Stepwise editing of a minibinder against a bacterial phosphate transport regulator

The binder covered a largely helical surface of a bacterial phosphate transport regulator, where acidic side chains lay alongside a few basic and hydrophobic ones. The 67-residue minibinder met this surface mainly with its first two helices. All structures and binding outcomes below came from computation, and none was measured.

Target sequence: MKFHLLPRNEDFFGLFVEVANRAHTASGHLYELFAGDGSRRPYWVEQIKRLEHEADGLTHEVVTRLDRTFITPIDREDIHLLSSDLDDVIDRIDAIARRAEIFRLQKAPKGVCELCDVLRQITAEIATAMSKLQAKDHIIDHCIEAKRLEEVGDAIYHAMLGKLFDEERDPIALIKWKEIYDKLEAAIDETEDVANDLESIVLKNA

Starting binder sequence: GRAKRQRHLRQILDIGERQLESDEPLLYKVTALVVIIGREIPRATPDNRPRAERIHAELIALERRLQ

Predicted structure:
């Protein structure tokens, strides 16, 4: 039998897990948004929007609980920073989805799906690390993998941006896809902030 | 981004220095710092790299003493 008299500070870690899982799910939906022929794009945009709204509500709950909690399991500043940086990941995913809808984009270049898959893998590592944060169990390995994947994404971004400029002959399409590439790279880069927050938390609270 | 990465590296190096100056350094923290700093050195700017390399080497030596 597990004791269910856990301290309320466990609720912070549960909230982080819920936001991280939604960011991971949203990144998967973003992949589907670009992998298809566009006919289902409004559906995927709506699913990502719902996840972002839920994550925003969970992030607000973190702030509300901080106001009510005198003793926190980790520094209040770190709780604020982690929750903010994590929420920014899914906010960026939502922004990409909305931009794709506005541009009425056609079939995505292969590099767009490749970057979405990198983002999906990174958010999976972050979600796993987040689930282990309370116990501080092997988190650093997941942060290292997230950062390795960020470097993979950076390499794909530069290669595919170059290919886009070499091969895309419609300057309007070029501008639209360049913006999508730039936003995907920014979302991947944002995940490094989350990994850094986790590293700092682990090192400070050992 | 790049600026945030270098700021994070400086924060990690500060933590590493505190372990090196400690009367009771913690093996698990030292081990984590060795890994983290080692990975960051290739990406470090000229401003940060010499400090990172020095602290990394000292932490490796400290890790060995604690094992």
């Amino acid at each position: 039998m597990k004791f269910h008299l856990l301290p309320r500070n466990e609720d912070f870690f549960g909230l982080f897990v819920e936001v991280a899982n939604r960011a991971h799910t949203a990144s998967g939906h973003l992949y589907e948004l670009f992998a298809g022929d566009g006919s289902r794009r409004p559906y995927w945009v709506e699913q990502i929007k719902r996840l972002e709204h839920e994550a925003d509500g969970l992030t607000h709950e973190v702030v509300t609980r901080l106001d009510r909690t005198f003793i926190t399991p980790i520094d209040r500043e770190d709780i604020h920073l982690l929750s903010s940086d994590l929420d920014d990941v899914i906010d960026r995913i939502d922004a990409i989805a909305r931009r794709a809808e506005i541009f009425r984009l056609q079939k995505a270049p292969k590099g767009v799906c490749e970057l979405c898959d990198v983002l999906r893998q990174i958010t999976a590592e972050i979600a796993t690390a987040m689930s282990k944060l309370q116990a501080k169990d092997h988190i650093i390995d997941h942060c290292i993998e997230a950062k390795r994947l960020e470097e993979v994404g950076d390499a794909i971004y530069h290669a595919m941006l170059g290919k886009l400029f070499d091969e895309e002959r419609d300057p309007i399409a070029l501008i639209k896809w360049k913006e999508i590439y730039d936003k995907l790279e920014a979302a991947i880069d944002e995940t490094e902030d989350v990994a850094n927050d986790l590293e700092s938390i682990v090192l400070k609270n050992a | 981004g790049r600026a945030k990465r270098q700021r994070h590296l400086r924060q990690i190096l500060d933590i590493g220095e505190r372990q090196l100056e400690s009367d009771e350094p913690l093996l698990y923290k030292v081990t984590a710092l060795v890994v983290i700093i080692g990975r960051e050195i290739p990406r470090a700017t000229p401003d940060n790299r010499p400090r990172a390399e020095r602290i990394h080497a000292e932490l490796i030596a400290l890790e060995r003493r604690l094992q």

At the start, binder K4 and R5 in helix 1 formed salt bridges with target D193 and E192, and binder H8 hydrogen-bonded to target N196 and E199. Helix 2 lay against target I140, I144, L203 and A206, and its charged residues paired with target K147, E151 and E192. Every edit was made on the binder, in the best design so far.

The first step, I36Y, gave a variant with poorer predicted binding. Binder I36, in helix 2, had packed against target I140 and E199. The variant could not be placed reliably on the target, so crowding by the larger ring was only a possible explanation. I36 stayed.

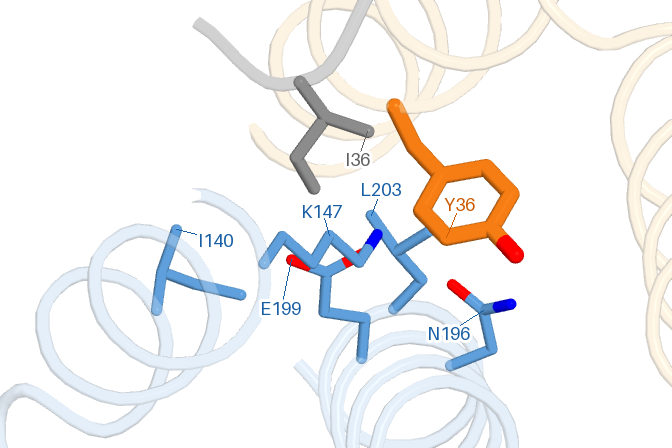
I36Y near target I140, E199 and L203, with the old side chain in gray, the new one in orange and target residues in blue. The close-ups each come from a single predicted structure, whose polar contacts are dashed; a bond that most other predictions lack is treated as absent in the text.

With Y28K and E40R together in helix 2, the computed verdict was that binding worsened. Binder Y28 had rested on target A206 and hydrogen-bonded to its backbone, while binder E40 had paired with target K147, close to the like-charged E192. No dependable complex emerged, and the loss could not be assigned to either edit. Both were dropped.

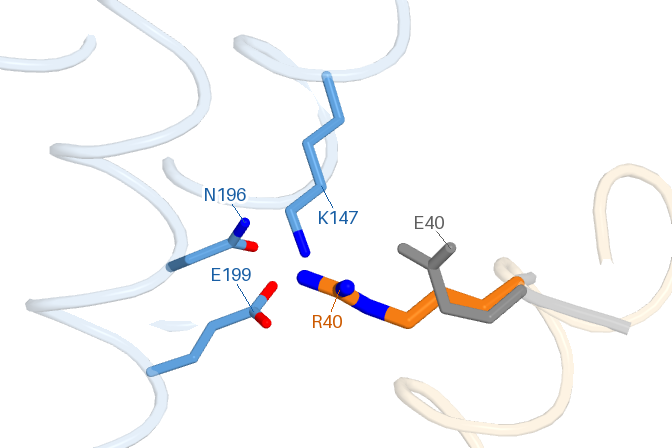
E40R laid onto the earlier design's pose, near target K147, N196 and E199.

The effect of K29V was predicted to be much stronger binding. Binder K29, in helix 2, had packed on target L203 and hydrogen-bonded to its backbone. Valine only grazed L203 and A206, while binder H8 gained a hydrogen bond to the backbone of target N196. A short nonpolar side chain may have let the binder settle better, although the contacts hardly explained so large a gain. K29V was carried forward.

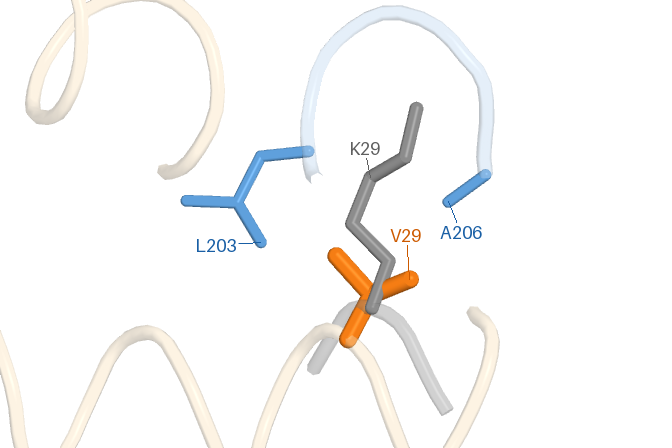
K29V beside target L203 and A206.

After I12F in helix 1, the binder showed a large predicted loss in affinity. Isoleucine had just reached target L203, whereas phenylalanine packed on E199, S200 and L203. New contacts also appeared elsewhere, but binder H8 lost its hydrogen bonds to target E199 and the N196 backbone, and binder I36 left target I140. The ring appeared to gain surface by displacing its neighbors, and I12 was retained.

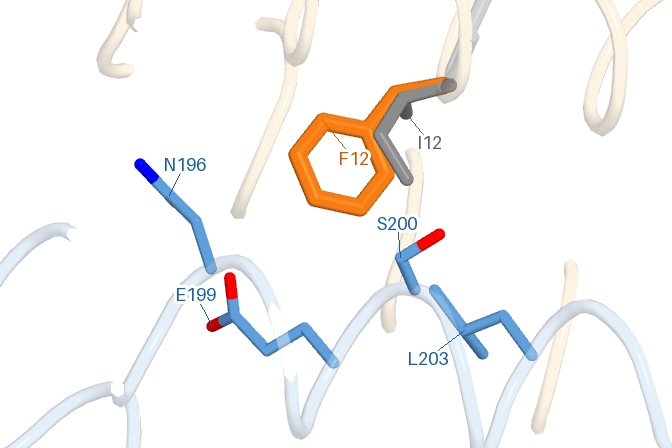
I12F with target N196, E199, S200 and L203.

The R5E binder was predicted to bind far more weakly than the best design so far. Binder R5 had formed salt bridges with target D189 and E192. Glutamate put a negative charge beside both, presumably turning attraction into repulsion. The edit was discarded.

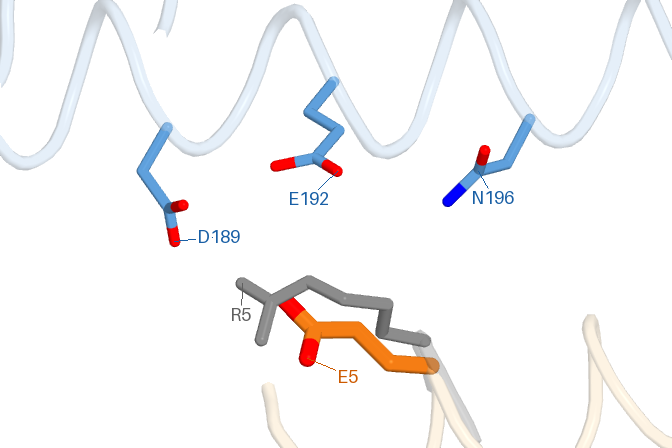
R5E facing target D189, E192 and N196.

The variant combining Y28F and L33I showed essentially unchanged predicted binding. Phenylalanine packed on target A206 as tyrosine had, and isoleucine, like leucine, made only slight contact with target L203. Binder I36 lost its packing on target I140, and binder E40 its salt bridge to target K147, with no evident net cost. Neither edit was adopted.

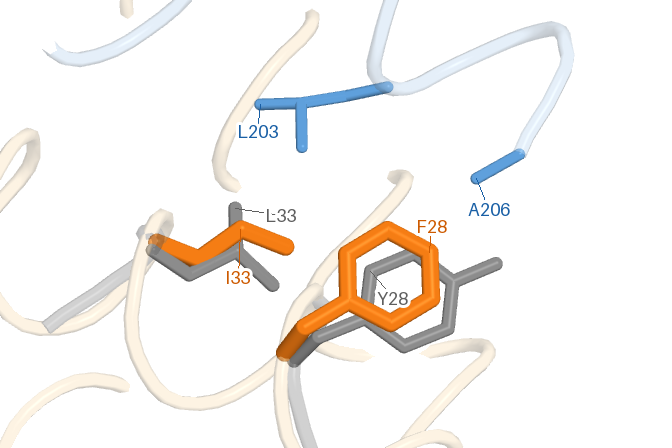
Y28F and L33I near target L203 and A206.

For H8Y, the computed verdict was that binding worsened sharply. Histidine had hydrogen-bonded to target E199 and to both the side chain and backbone of N196. Tyrosine bonded to K147 and E199 and packed more widely, but lost the hydrogen bonds to N196. The smaller ring probably suited this polar site better, and H8 was kept.

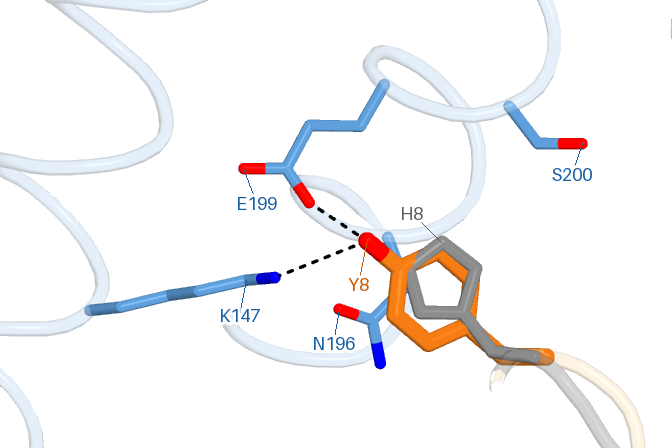
H8Y among target K147, N196, E199 and S200.

The expected effect of A32D in helix 2 was improved binding. Alanine had scarcely reached target I140 and L203. Aspartate packed on I140, and binder L33 now packed on L203. A charged group is an unusual partner for isoleucine, so the benefit may have come from the longer side chain filling a gap. A32D was carried forward.

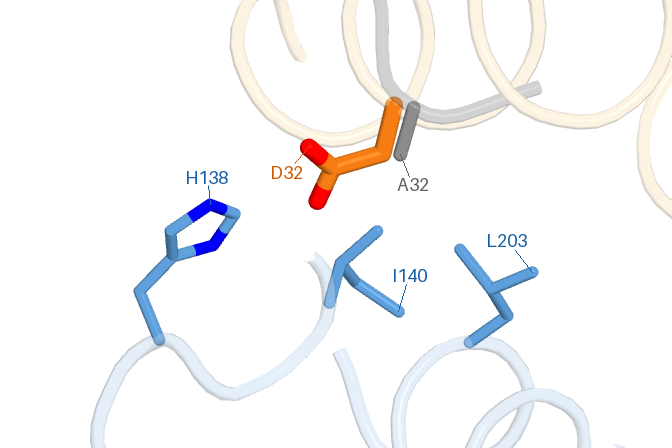
A32D near target H138, I140 and L203.

After R39Y in helix 2, predicted affinity fell far below that of the best design so far. Binder R39 had been packing on target I144. The variant had no trustworthy placement, leaving no new contacts to explain the loss, and it was set aside.

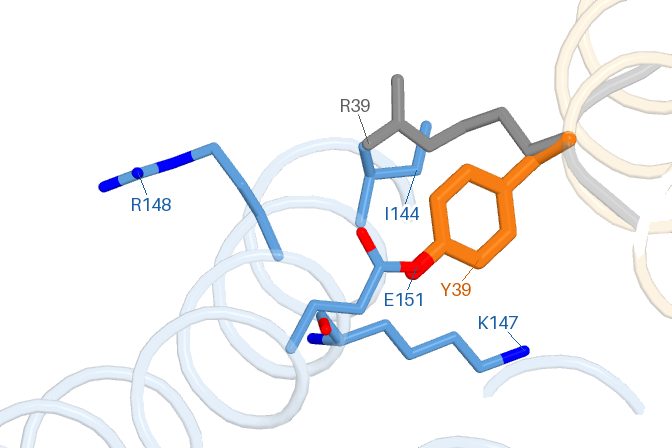
R39Y laid onto the earlier design's pose, near target I144, K147, R148 and E151.

The I36L binder was computed to bind much more weakly. Leucine kept the contacts with target I140 and E199 and added I144, while binder V35 lost its hold on I144. This exchange did not account well for the size of the loss. With tyrosine also disfavored, the site seemed to prefer the shape of isoleucine, which remained.

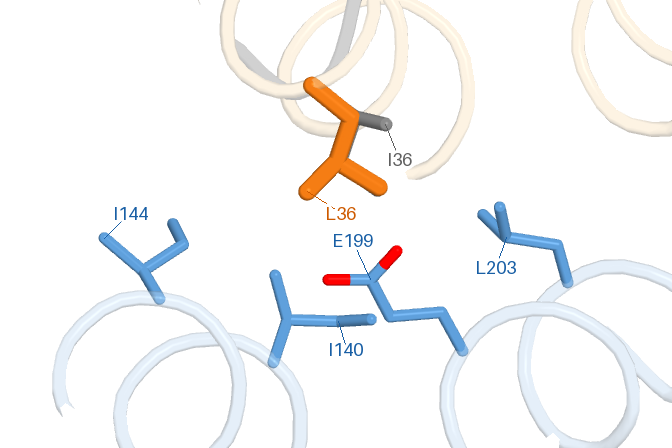
I36L with target I140, I144, E199 and L203.

The R39K variant showed about the same predicted binding. Lysine, also long and positive, packed on target I144 as arginine had. Binder R5 and L33 lost their packing on target E192 and L203, respectively, without a clear penalty. The edit was not adopted.

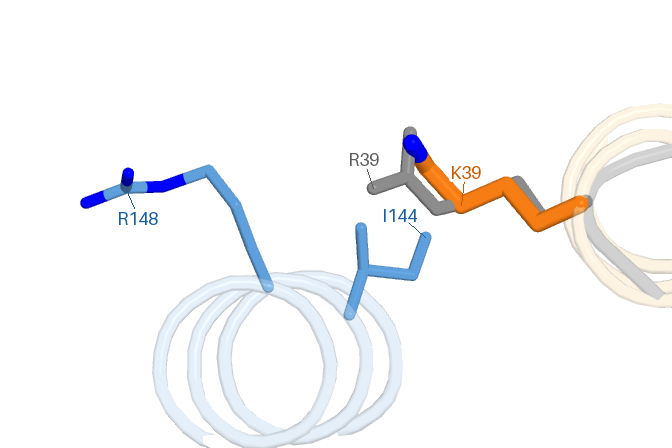
R39K beside target I144 and R148.

For K4R and R18E together in helix 1, the computed verdict was much worse binding. Binder K4 had paired with target D193, while binder R18 had no lasting target contact. The complex could not be modelled with confidence, so neither edit could be singled out. Both were dropped.

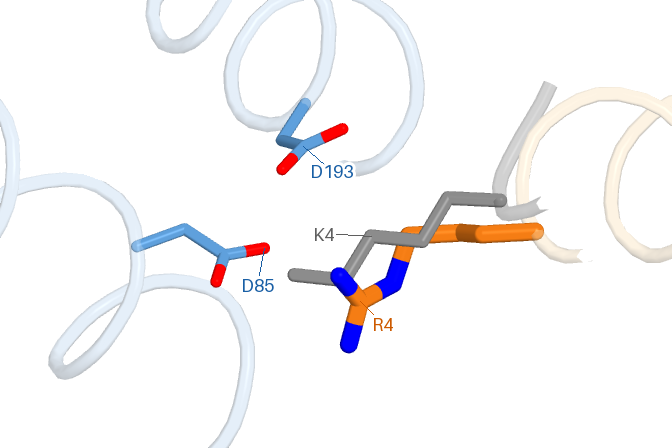
K4R laid onto the earlier design's pose, near target D85 and D193.

The predicted effect of L26N with R39Y was stronger binding. In the loop before helix 2, asparagine brushed target A206 as leucine had. Binder Y39 kept the packing on target I144, added packing on R148, and hydrogen-bonded to E151 and the R148 backbone. Binder R5 and R43 gained contacts with target E151, and binder I36 reached target L203, although binder H8, Y28 and V35 lost contacts with target S200, A206 and I144, respectively. R39Y alone had fared badly in the same design, so its value apparently depended on the loop edit, for reasons the contacts did not reveal. Both edits were carried forward.

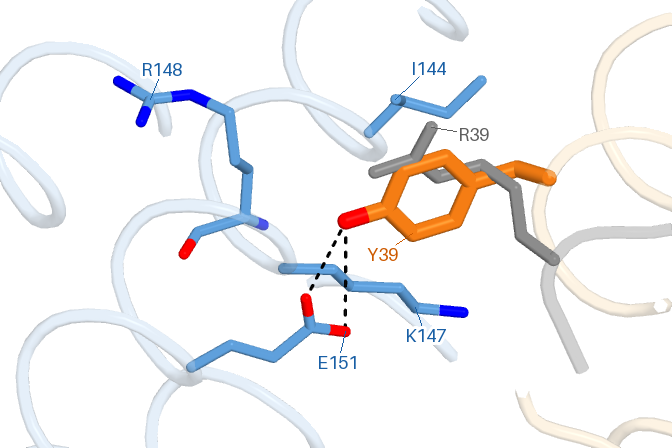
R39Y with target I144, K147, R148 and E151.

After L33R, the binder showed a large predicted drop in affinity. Leucine had packed on target L203, and the variant yielded no reliable complex. A long charged side chain probably suited this hydrophobic contact poorly, whereas isoleucine had been tolerated earlier alongside Y28F. L33 stayed.

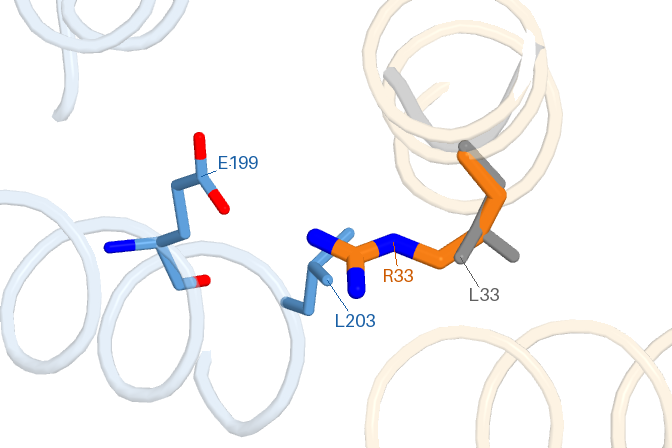
L33R laid onto the earlier design's pose, near target E199 and L203.

With E40R alone, the binder was predicted to bind far more weakly than the best design so far. Glutamate had formed a salt bridge with target K147. Arginine paired with target E192 and hydrogen-bonded to N196, and binder R5 gained a salt bridge to target E150, but the new positive charge lay against K147. That repulsion probably outweighed the additions, and E40 was retained.

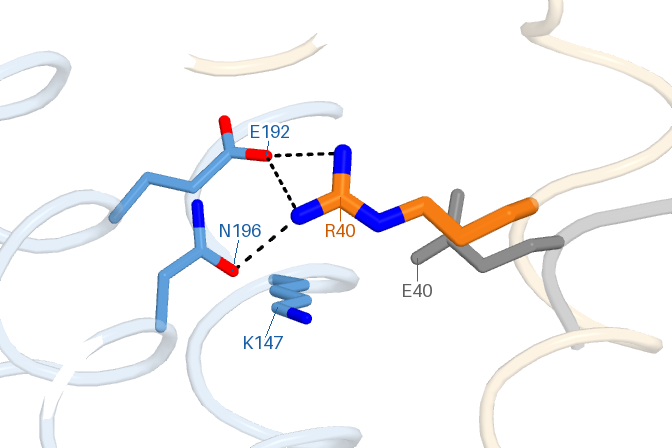
E40R among target K147, E192 and N196.

The N26S variant showed no real change in predicted binding. Asparagine had only skimmed target A206, and serine made no persistent contact, which suggested that direct contact from this loop position mattered little. N26 was kept.

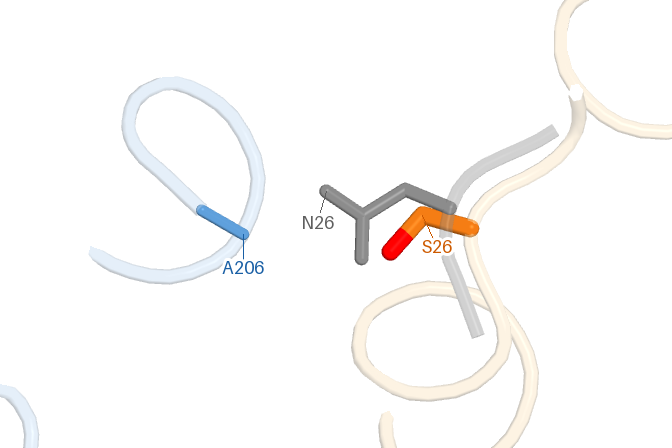
N26S near target A206.

The best design overall carried L26N, K29V, A32D and R39Y. It was predicted to bind far better than the starting design, with a confidently modelled interface.

Final binder sequence: GRAKRQRHLRQILDIGERQLESDEPNLYVVTDLVVIIGYEIPRATPDNRPRAERIHAELIALERRLQ

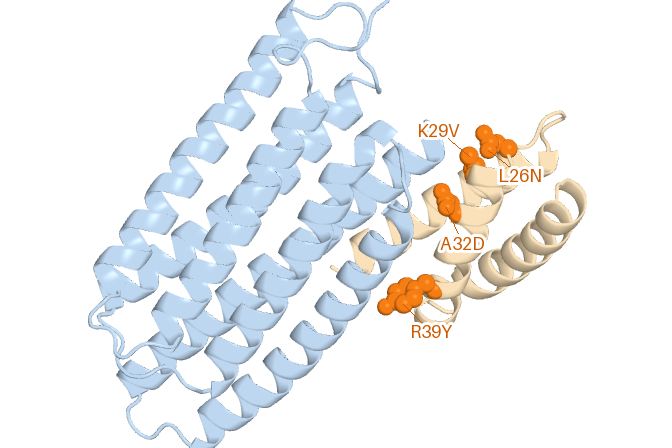
The whole final complex, with the target in pale blue, the binder in pale orange and the side chains that differ from the start as orange spheres.

The predictions favored a binder that matched the target's charges: arginine at binder position 5 toward target E151 and E192, glutamate at 40 toward K147, and histidine at 8 to hydrogen-bond with N196 and E199. Binder K4 and R43 supplied further salt bridges to target D193 and E151, though neither was tested alone. Around target I140 and L203, they favored aliphatic packing from binder I12, L33 and especially I36, supported by I15, with a short valine at 29 and aspartate at 32. Tyrosine at 39, against target I144, R148 and E151, was favored only together with L26N, and serine then served about as well as asparagine at 26. They disfavored charge reversal at binder positions 5 and 40, arginine at 33, leucine at 36, and large aromatic rings at 8, 12 and 36.